# A nanobody against the strand surface of FeoA

The nanobody covers a patch of β-strands and adjoining loops on ferrous iron transport protein A (FeoA) from the Terrabacteria group. All structures and binding effects described here are inferred by computation, not observed in experiments.

Target sequence: MNPKEVSVTSMRSGQSGVVTGIAGGHEVSRRLQAMGVKTGKPITKVSGMFFWGPVTVRVGHTQLSIGHGMASKIMVEVAE

Starting nanobody sequence: QVQLQESGGGLVQPGGSLRLSCAASGFTFSTYFMYWVRQAPEKGLEWVSTILASGNMTYYKDSVKGRFTVSRDNAKNTLYLQMNSLKPEDAAQYYCARLGFDYEKGTTHEYRGQGTQVTVSS

Structure prediction before any mutation:
Amino acid sequence: MNPKEVSVTSMRSGQSGVVTGIAGGHEVSRRLQAMGVKTGKPITKVSGMFFWGPVTVRVGHTQLSIGHGMASKIMVEVAE
Amino acid sequence: QVQLQESGGGLVQPGGSLRLSCAASGFTFSTYFMYWVRQAPEKGLEWVSTILASGNMTYYKDSVKGRFTVSRDNAKNTLYLQMNSLKPEDAAQYYCARLGFDYEKGTTHEYRGQGTQVTVSS
Repeated sequence: MNPKEVSVTSMRSGQSGVVTGIAGGHEVSRRLQAMGVKTGKPITKVSGMFFWGPVTVRVGHTQLSIGHGMASKIMVEVAE
Repeated sequence: QVQLQESGGGLVQPGGSLRLSCAASGFTFSTYFMYWVRQAPEKGLEWVSTILASGNMTYYKDSVKGRFTVSRDNAKNTLYLQMNSLKPEDAAQYYCARLGFDYEKGTTHEYRGQGTQVTVSS
């Protein structure tokens, strides 16, 4: 399977990848970066419901619980 | 078993250079993105750099951009970090790392070696 870019909300629980960017406006980007979500960091989706509800991720060495809307803006290149 | 072993650390003066190596075994190295983290005394682990599996894309923490270069040799199962223009704030234990997931427990874990110490002082 070739690597592909997906939003965090589309990842399976336990899936890891590398943050490639934030798909949102300036304020969304500022908030996510302040929480430590930055291009190049490793990220794992720990848990989250399929289409709604909070998403828990581990970014670097920090675990975060993020609203579904903000999580959908985190773009990730996933490995197979 | 996944094994990672860092080497190449040492004592260097400000402005000096070091090249770290990470020997990998127990997994198909060429299919995993790898990264470097570091830990200074009394501080948490800090992400430094990431390299994709093929080596075609690299990423750096802002404070090391232009000074550090991550690379890999997939034929030798080895990850490298070239550190130039070293500063006192770069002094830390450096680890290479790979992520894993324990599907039975639903938990993330990070494979790291024992690390290699980088000390920067005059």

Numbering runs sequentially along each chain, not by an antibody scheme. In the starting model, the binder's CDR1 and CDR2 cover the area around target Val18, Gly40 and Pro42. CDR3 reaches target Gly14, Ser16 and Thr44, and joins the framework around target His61. Each mutant is built from and compared with the parent, meaning the best design up to that point.

## CDR3 near target Pro42, and the CDR2 edge

L99Y is expected to be a much weaker binder. The parent's Leu99 rests against target Ser16 and Pro42, whereas the tyrosine mutant cannot be placed reliably on the target. A long, rigid ring may be a poor fit for the space that leucine occupies.

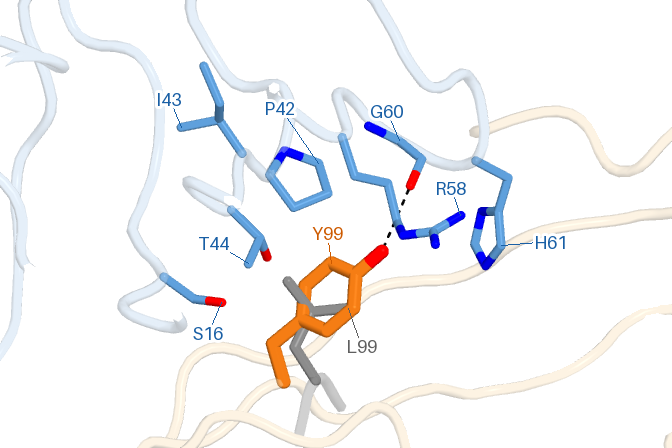
L99Y with the old side chain in gray, the new one in orange, and target residues including Ser16, Pro42 and Thr44 in blue. Throughout, dashed lines are the polar contacts of just the one model drawn; the discussion ignores those that don't recur across predictions.

With M57K, predicted binding is stronger, and this mutant becomes the parent. Neither methionine nor lysine at binder position 57 keeps a steady hold on the target in this comparison, so the contacts do not explain the gain.

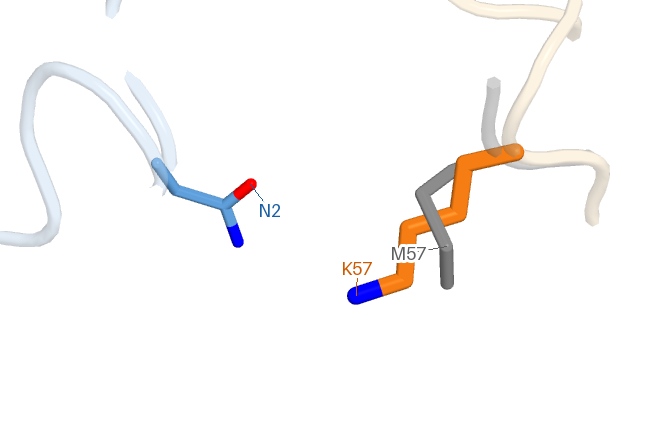
M57K, shown with target Asn2.

## The CDRs around target Val18 and Pro42

L52H makes predicted binding much weaker. Binder Leu52 lies against target Val18, pairing two aliphatic side chains, and with histidine there is no dependable model of the complex. A flat, polar imidazole is probably a poor partner for the valine's methyl groups.

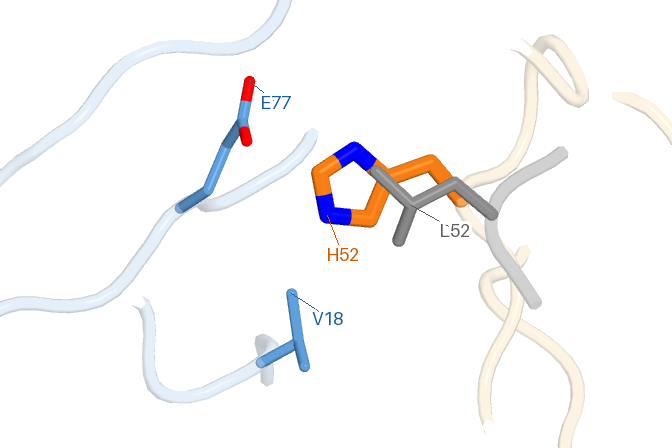
L52H beside target Val18 and Glu77.

Y32S + T50I + L52A is also expected to bind far more weakly. In the parent, Tyr32 has no lasting target contact, Thr50 and Leu52 both touch target Val18, and Thr50 hydrogen-bonds to the backbone of target Gly40. The mutant's placement is uncertain. Isoleucine lacks threonine's hydroxyl and alanine lacks leucine's reach, but the loss cannot be assigned to one edit.

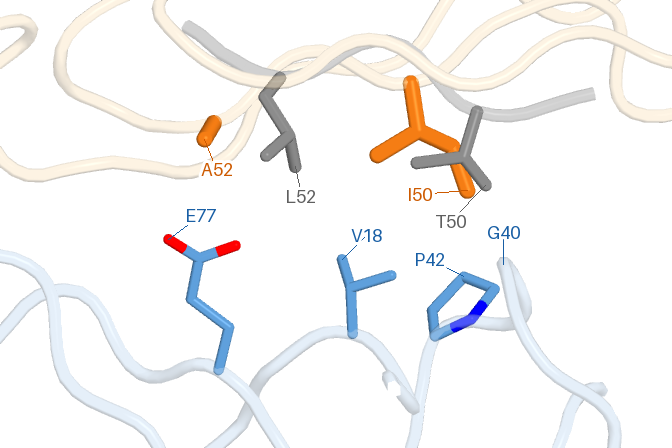
T50I and L52A with target Val18, Gly40, Pro42 and Glu77.

For F33L + Y59F + T108R, predicted binding is much weaker, and no clear binding mode emerges. The parent's Phe33 covers target Gly17, Val18 and Pro42, its Tyr59 lies across target Val18, Thr39 and Gly40, and its Thr108 meets target Thr44. The edits remove a ring, remove a hydroxyl and add a long charged side chain, and any of these could be costly.

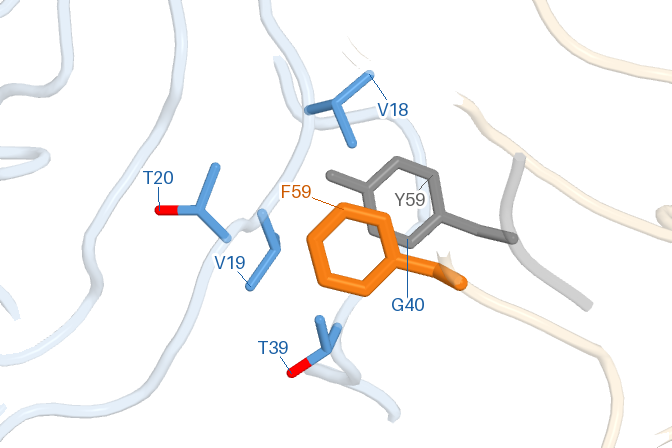
The Y59F edit, with target Val18, Thr20, Thr39 and Gly40.

Y59P gives a much weaker predicted binder. The contact of binder Tyr59 with target Val18, Thr39 and Gly40 gives way to an unresolved interface. Glycine leaves the target backbone open to a flat ring, which proline cannot supply, and proline may also distort the binder's own strand.

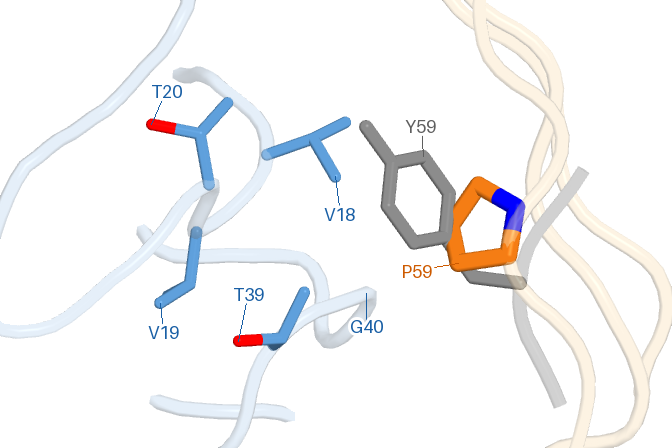
Y59P near target Val18, Thr39 and Gly40.

Predicted binding is far weaker with L99D. In this parent, Leu99 only grazes target Ser16, Pro42 and Thr44, yet the aspartate mutant has no trustworthy bound position. Losing such light contacts hardly explains the drop. One possibility is that the site is enclosed enough to penalize both aspartate's charge and tyrosine's bulk.

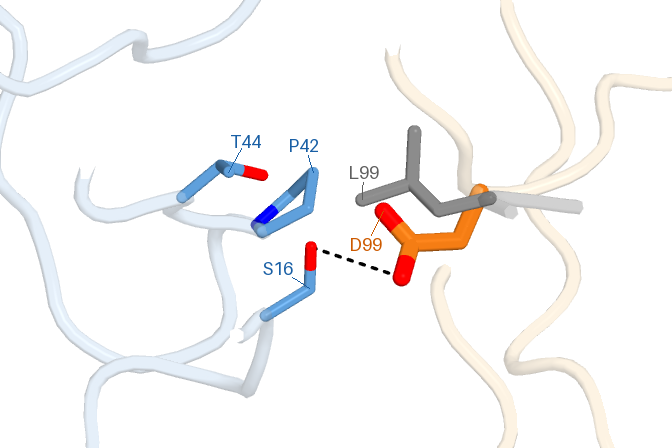
L99D with target Ser16, Pro42 and Thr44.

L52S is expected to be a much weaker binder. Serine is short and polar, so it probably cannot replace the nonpolar contact between binder Leu52 and target Val18. The modelled complex is too uncertain to show what it does instead.

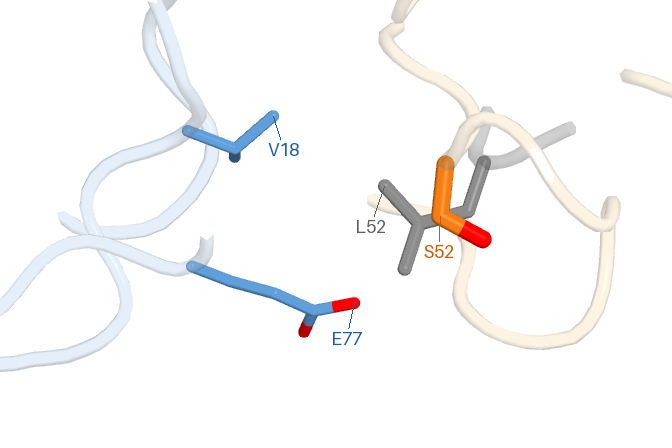
L52S, shown with target Val18 and Glu77.

L52V likewise leaves predicted binding far weaker, with no settled placement on the target. Valine keeps the hydrophobic character of binder Leu52 but is shorter and branches closer to the backbone. Together with the histidine and serine mutants, this suggests that meeting target Val18 takes length and shape as well as a nonpolar surface.

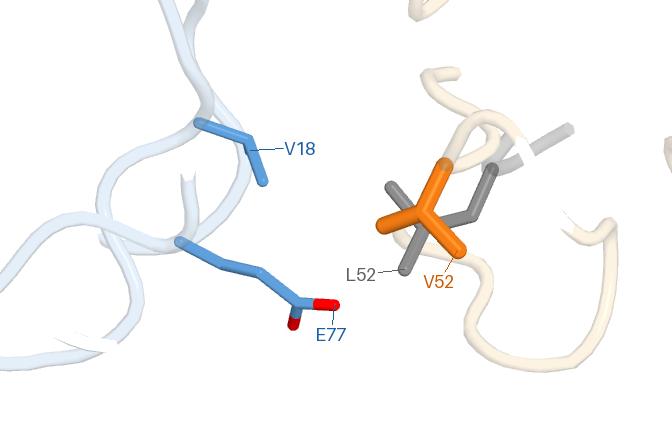
L52V next to target Val18 and Glu77.

With Y59V, the nanobody is expected to bind much more weakly, and its orientation on the target is unclear. Valine generally suits a β-strand, but it cannot span target Val18, Thr39 and Gly40 as binder Tyr59 does. Loss of the broad aromatic side chain is a plausible cause shared with the proline mutant.

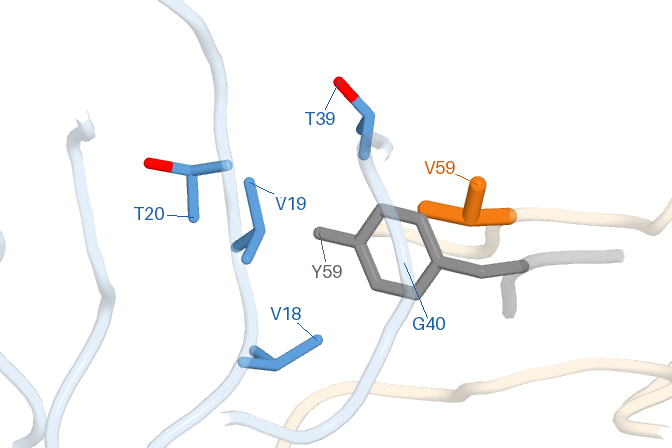
Y59V with target Val18, Thr20, Thr39 and Gly40.

T31N + F33Y + Y59F has much weaker predicted binding and yields no reliable complex. Binder Thr31 has no regular partner in the parent, while the rings of Phe33 and Tyr59 both touch target Val18 and its surroundings. Both rings survive, one gaining a hydroxyl and the other losing one, so aromatic character alone may not be enough. Y59F appears in both this and an earlier weaker combination, but neither isolates its effect.

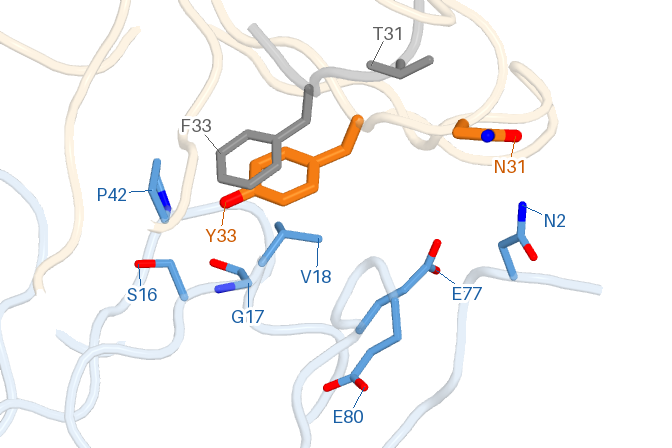
F33Y and T31N with target residues including Ser16, Gly17, Val18 and Pro42.

T31R + Y35G + E110S is expected to be a far weaker binder. The parent's Thr31 makes no stable contact, its Tyr35 leans on target Pro42, and its Glu110 both touches and hydrogen-bonds to target His61. The mutant cannot be positioned with confidence. Removing the ring and shortening the hydrogen-bond partner could each hurt, and an effect of the added arginine cannot be excluded.

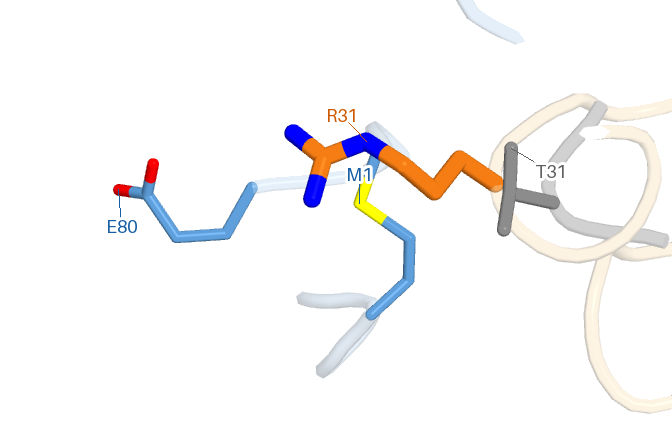
The T31R edit, with target Met1 and Glu80.

## CDR3 at target Gly14, and the neighboring CDR1 and CDR2 contacts

F101Q is expected to be a stronger binder and is carried forward with M57K. Binder Phe101 sits against target Gly14, which glutamine only brushes, but binder Thr108 gains a hydrogen bond to the backbone of that same glycine. The slimmer side chain may let this version of the loop settle into a polar contact that offsets the lost packing.

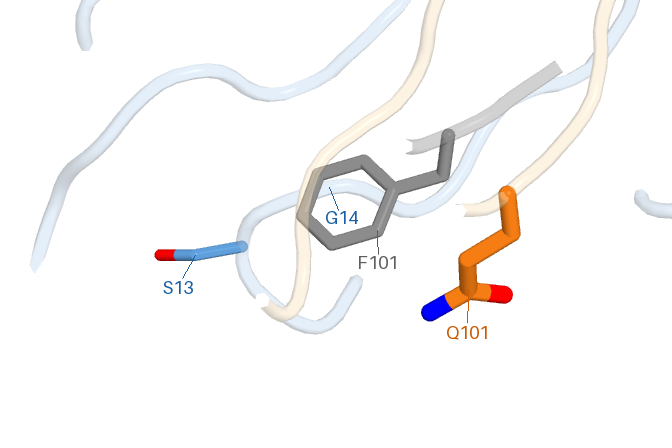
F101Q beside target Ser13 and Gly14.

Predicted binding becomes much weaker with Y35E, and the mutant has no well-defined bound arrangement. Binder Tyr35 lies against target Pro42, and aromatic rings are generally good partners for proline. Glutamate removes that surface and probably brings a charge into a nonpolar contact.

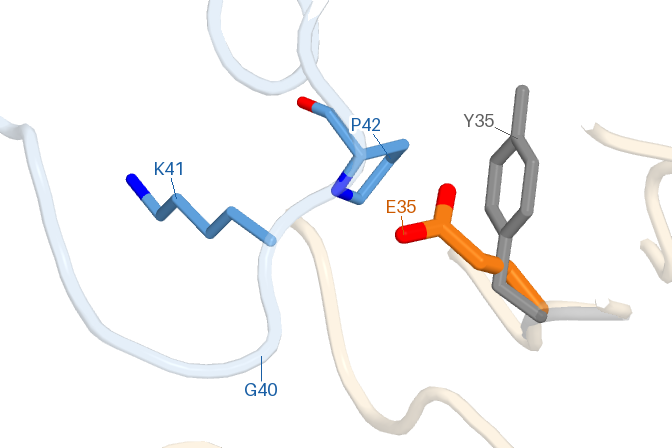
Y35E laid onto the parent's pose, with target Gly40, Lys41 and Pro42.

L52H, now made in the parent carrying Gln101, again gives much weaker predicted binding. Binder Leu52 still touches target Val18 in this parent, and histidine again leaves the complex unresolved. The change in CDR3 does not appear to relax the preference for leucine in CDR2.

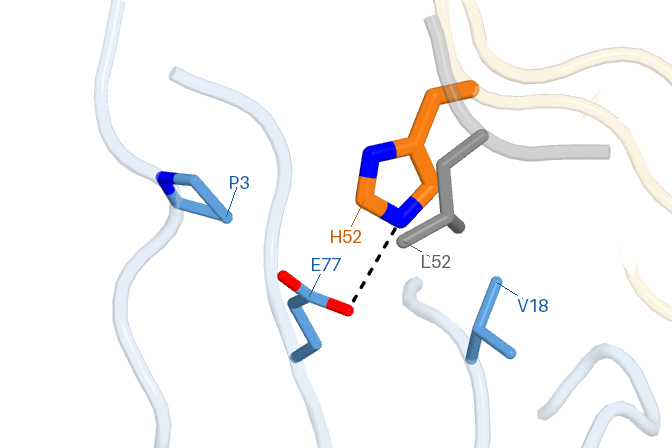
L52H with target Pro3, Val18 and Glu77.

Q101F + T107V + T108V is expected to be a much stronger binder and becomes the parent. The nanobody shifts on the target. Where binder Gln101 only skims target Gly14, the restored Phe101 covers target Gly14, Thr44 and Val46. Binder Val108 gives up threonine's hydrogen bond to target Gly14, keeps the contact with target Thr44 and adds target Arg58. Binder Val107 loses threonine's faint touch on target Gly14. Elsewhere, binder Phe33 picks up target Ser16, and binder Tyr103 meets target Gly14.

Valine resembles threonine in shape but has a methyl in place of the hydroxyl, so the loop appears to trade a polar contact for wider nonpolar packing. No single edit can take the credit. Since glutamine is favored at binder position 101 while the threonines are present, the value of phenylalanine may depend on its neighbors.

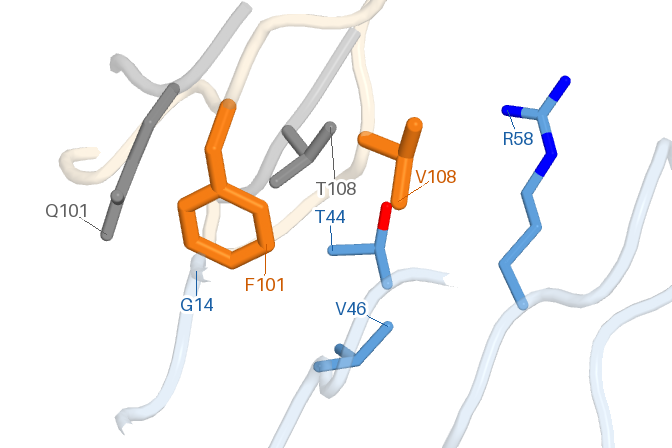
T108V and Q101F, with the old binder laid onto the new pose beside target Gly14, Thr44, Val46 and Arg58.

For F29I + L52R + F101L, predicted binding is far weaker, with no credible placement of the nanobody. The parent's Phe29 has no persistent target contact, its Leu52 touches target Val18 and Glu77, and its Phe101 spans target Gly14, Thr44 and Val46. Arginine could in principle pair with target Glu77, but the single edits at binder position 52 make L52R a likely liability. The two lost rings may also contribute.

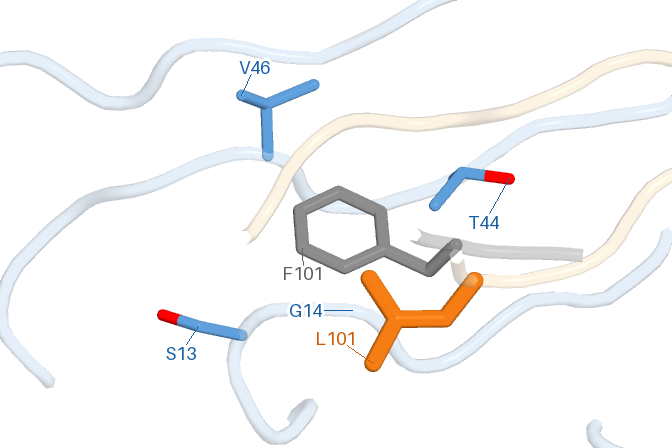
The F101L edit, with target Ser13, Gly14, Thr44 and Val46.

Y35R is expected to bind much more weakly. Instead of binder Tyr35 resting on target Pro42, the nanobody takes a different pose in which its Arg35 forms a salt bridge with target Glu5. As with glutamate, a charged side chain seems unable to stand in for the ring, and the new ion pair apparently does not repay the loss of the parent's arrangement.

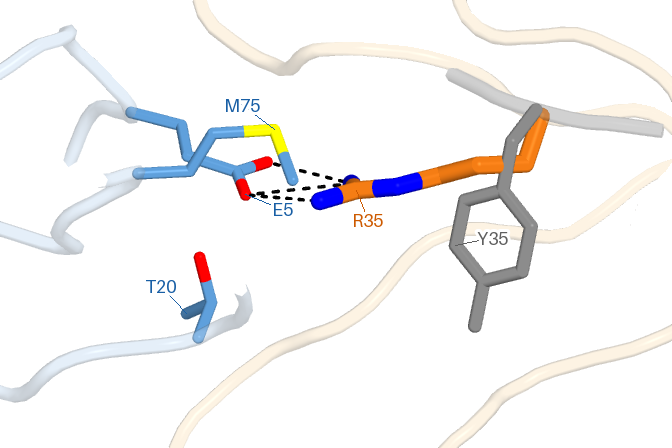
Y35R, with the old binder laid onto the new pose and target Glu5, Thr20 and Met75 drawn.

## The whole interface

The best design overall carries M57K + T107V + T108V, with Phe101 as in the starting sequence. It is expected to be a much stronger binder than the start, and its interface is modelled with confidence. In this model, binder Lys57 forms a salt bridge with target Glu77, a contact not seen when the edit is first made.

Final nanobody sequence: QVQLQESGGGLVQPGGSLRLSCAASGFTFSTYFMYWVRQAPEKGLEWVSTILASGNKTYYKDSVKGRFTVSRDNAKNTLYLQMNSLKPEDAAQYYCARLGFDYEKGVVHEYRGQGTQVTVSS

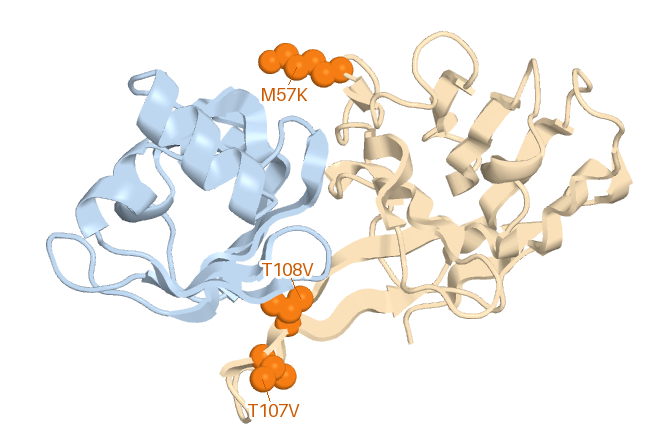
The final complex, with the target in pale blue, the binder in pale orange, and side chains that differ from the start as orange spheres.

The predictions favor a binder that covers target Val18, Gly40 and Pro42 with closely fitted nonpolar and aromatic side chains. Single edits give the clearest support for leucine at binder position 52, tyrosine at 35 and 59, and leucine at 99 near target Ser16. Binder Phe33, Trp47 and Thr50 complete this patch, with Thr50 hydrogen-bonding to the target backbone, while binder Val37, Leu45 and Glu110 surround target His61. Those supporting roles come from the modelled contacts and are not tested one at a time.

Around this core, the predictions favor lysine at binder position 57, within reach of target Glu77. They also favor binder Phe101, Val107 and Val108 as a set, with CDR3 lying over target Gly14, Thr44, Val46 and Arg58. The changes to avoid in the binder are charge at 35, charge or extra bulk at 99, shorter or polar side chains at 52, and loss of the ring at 59.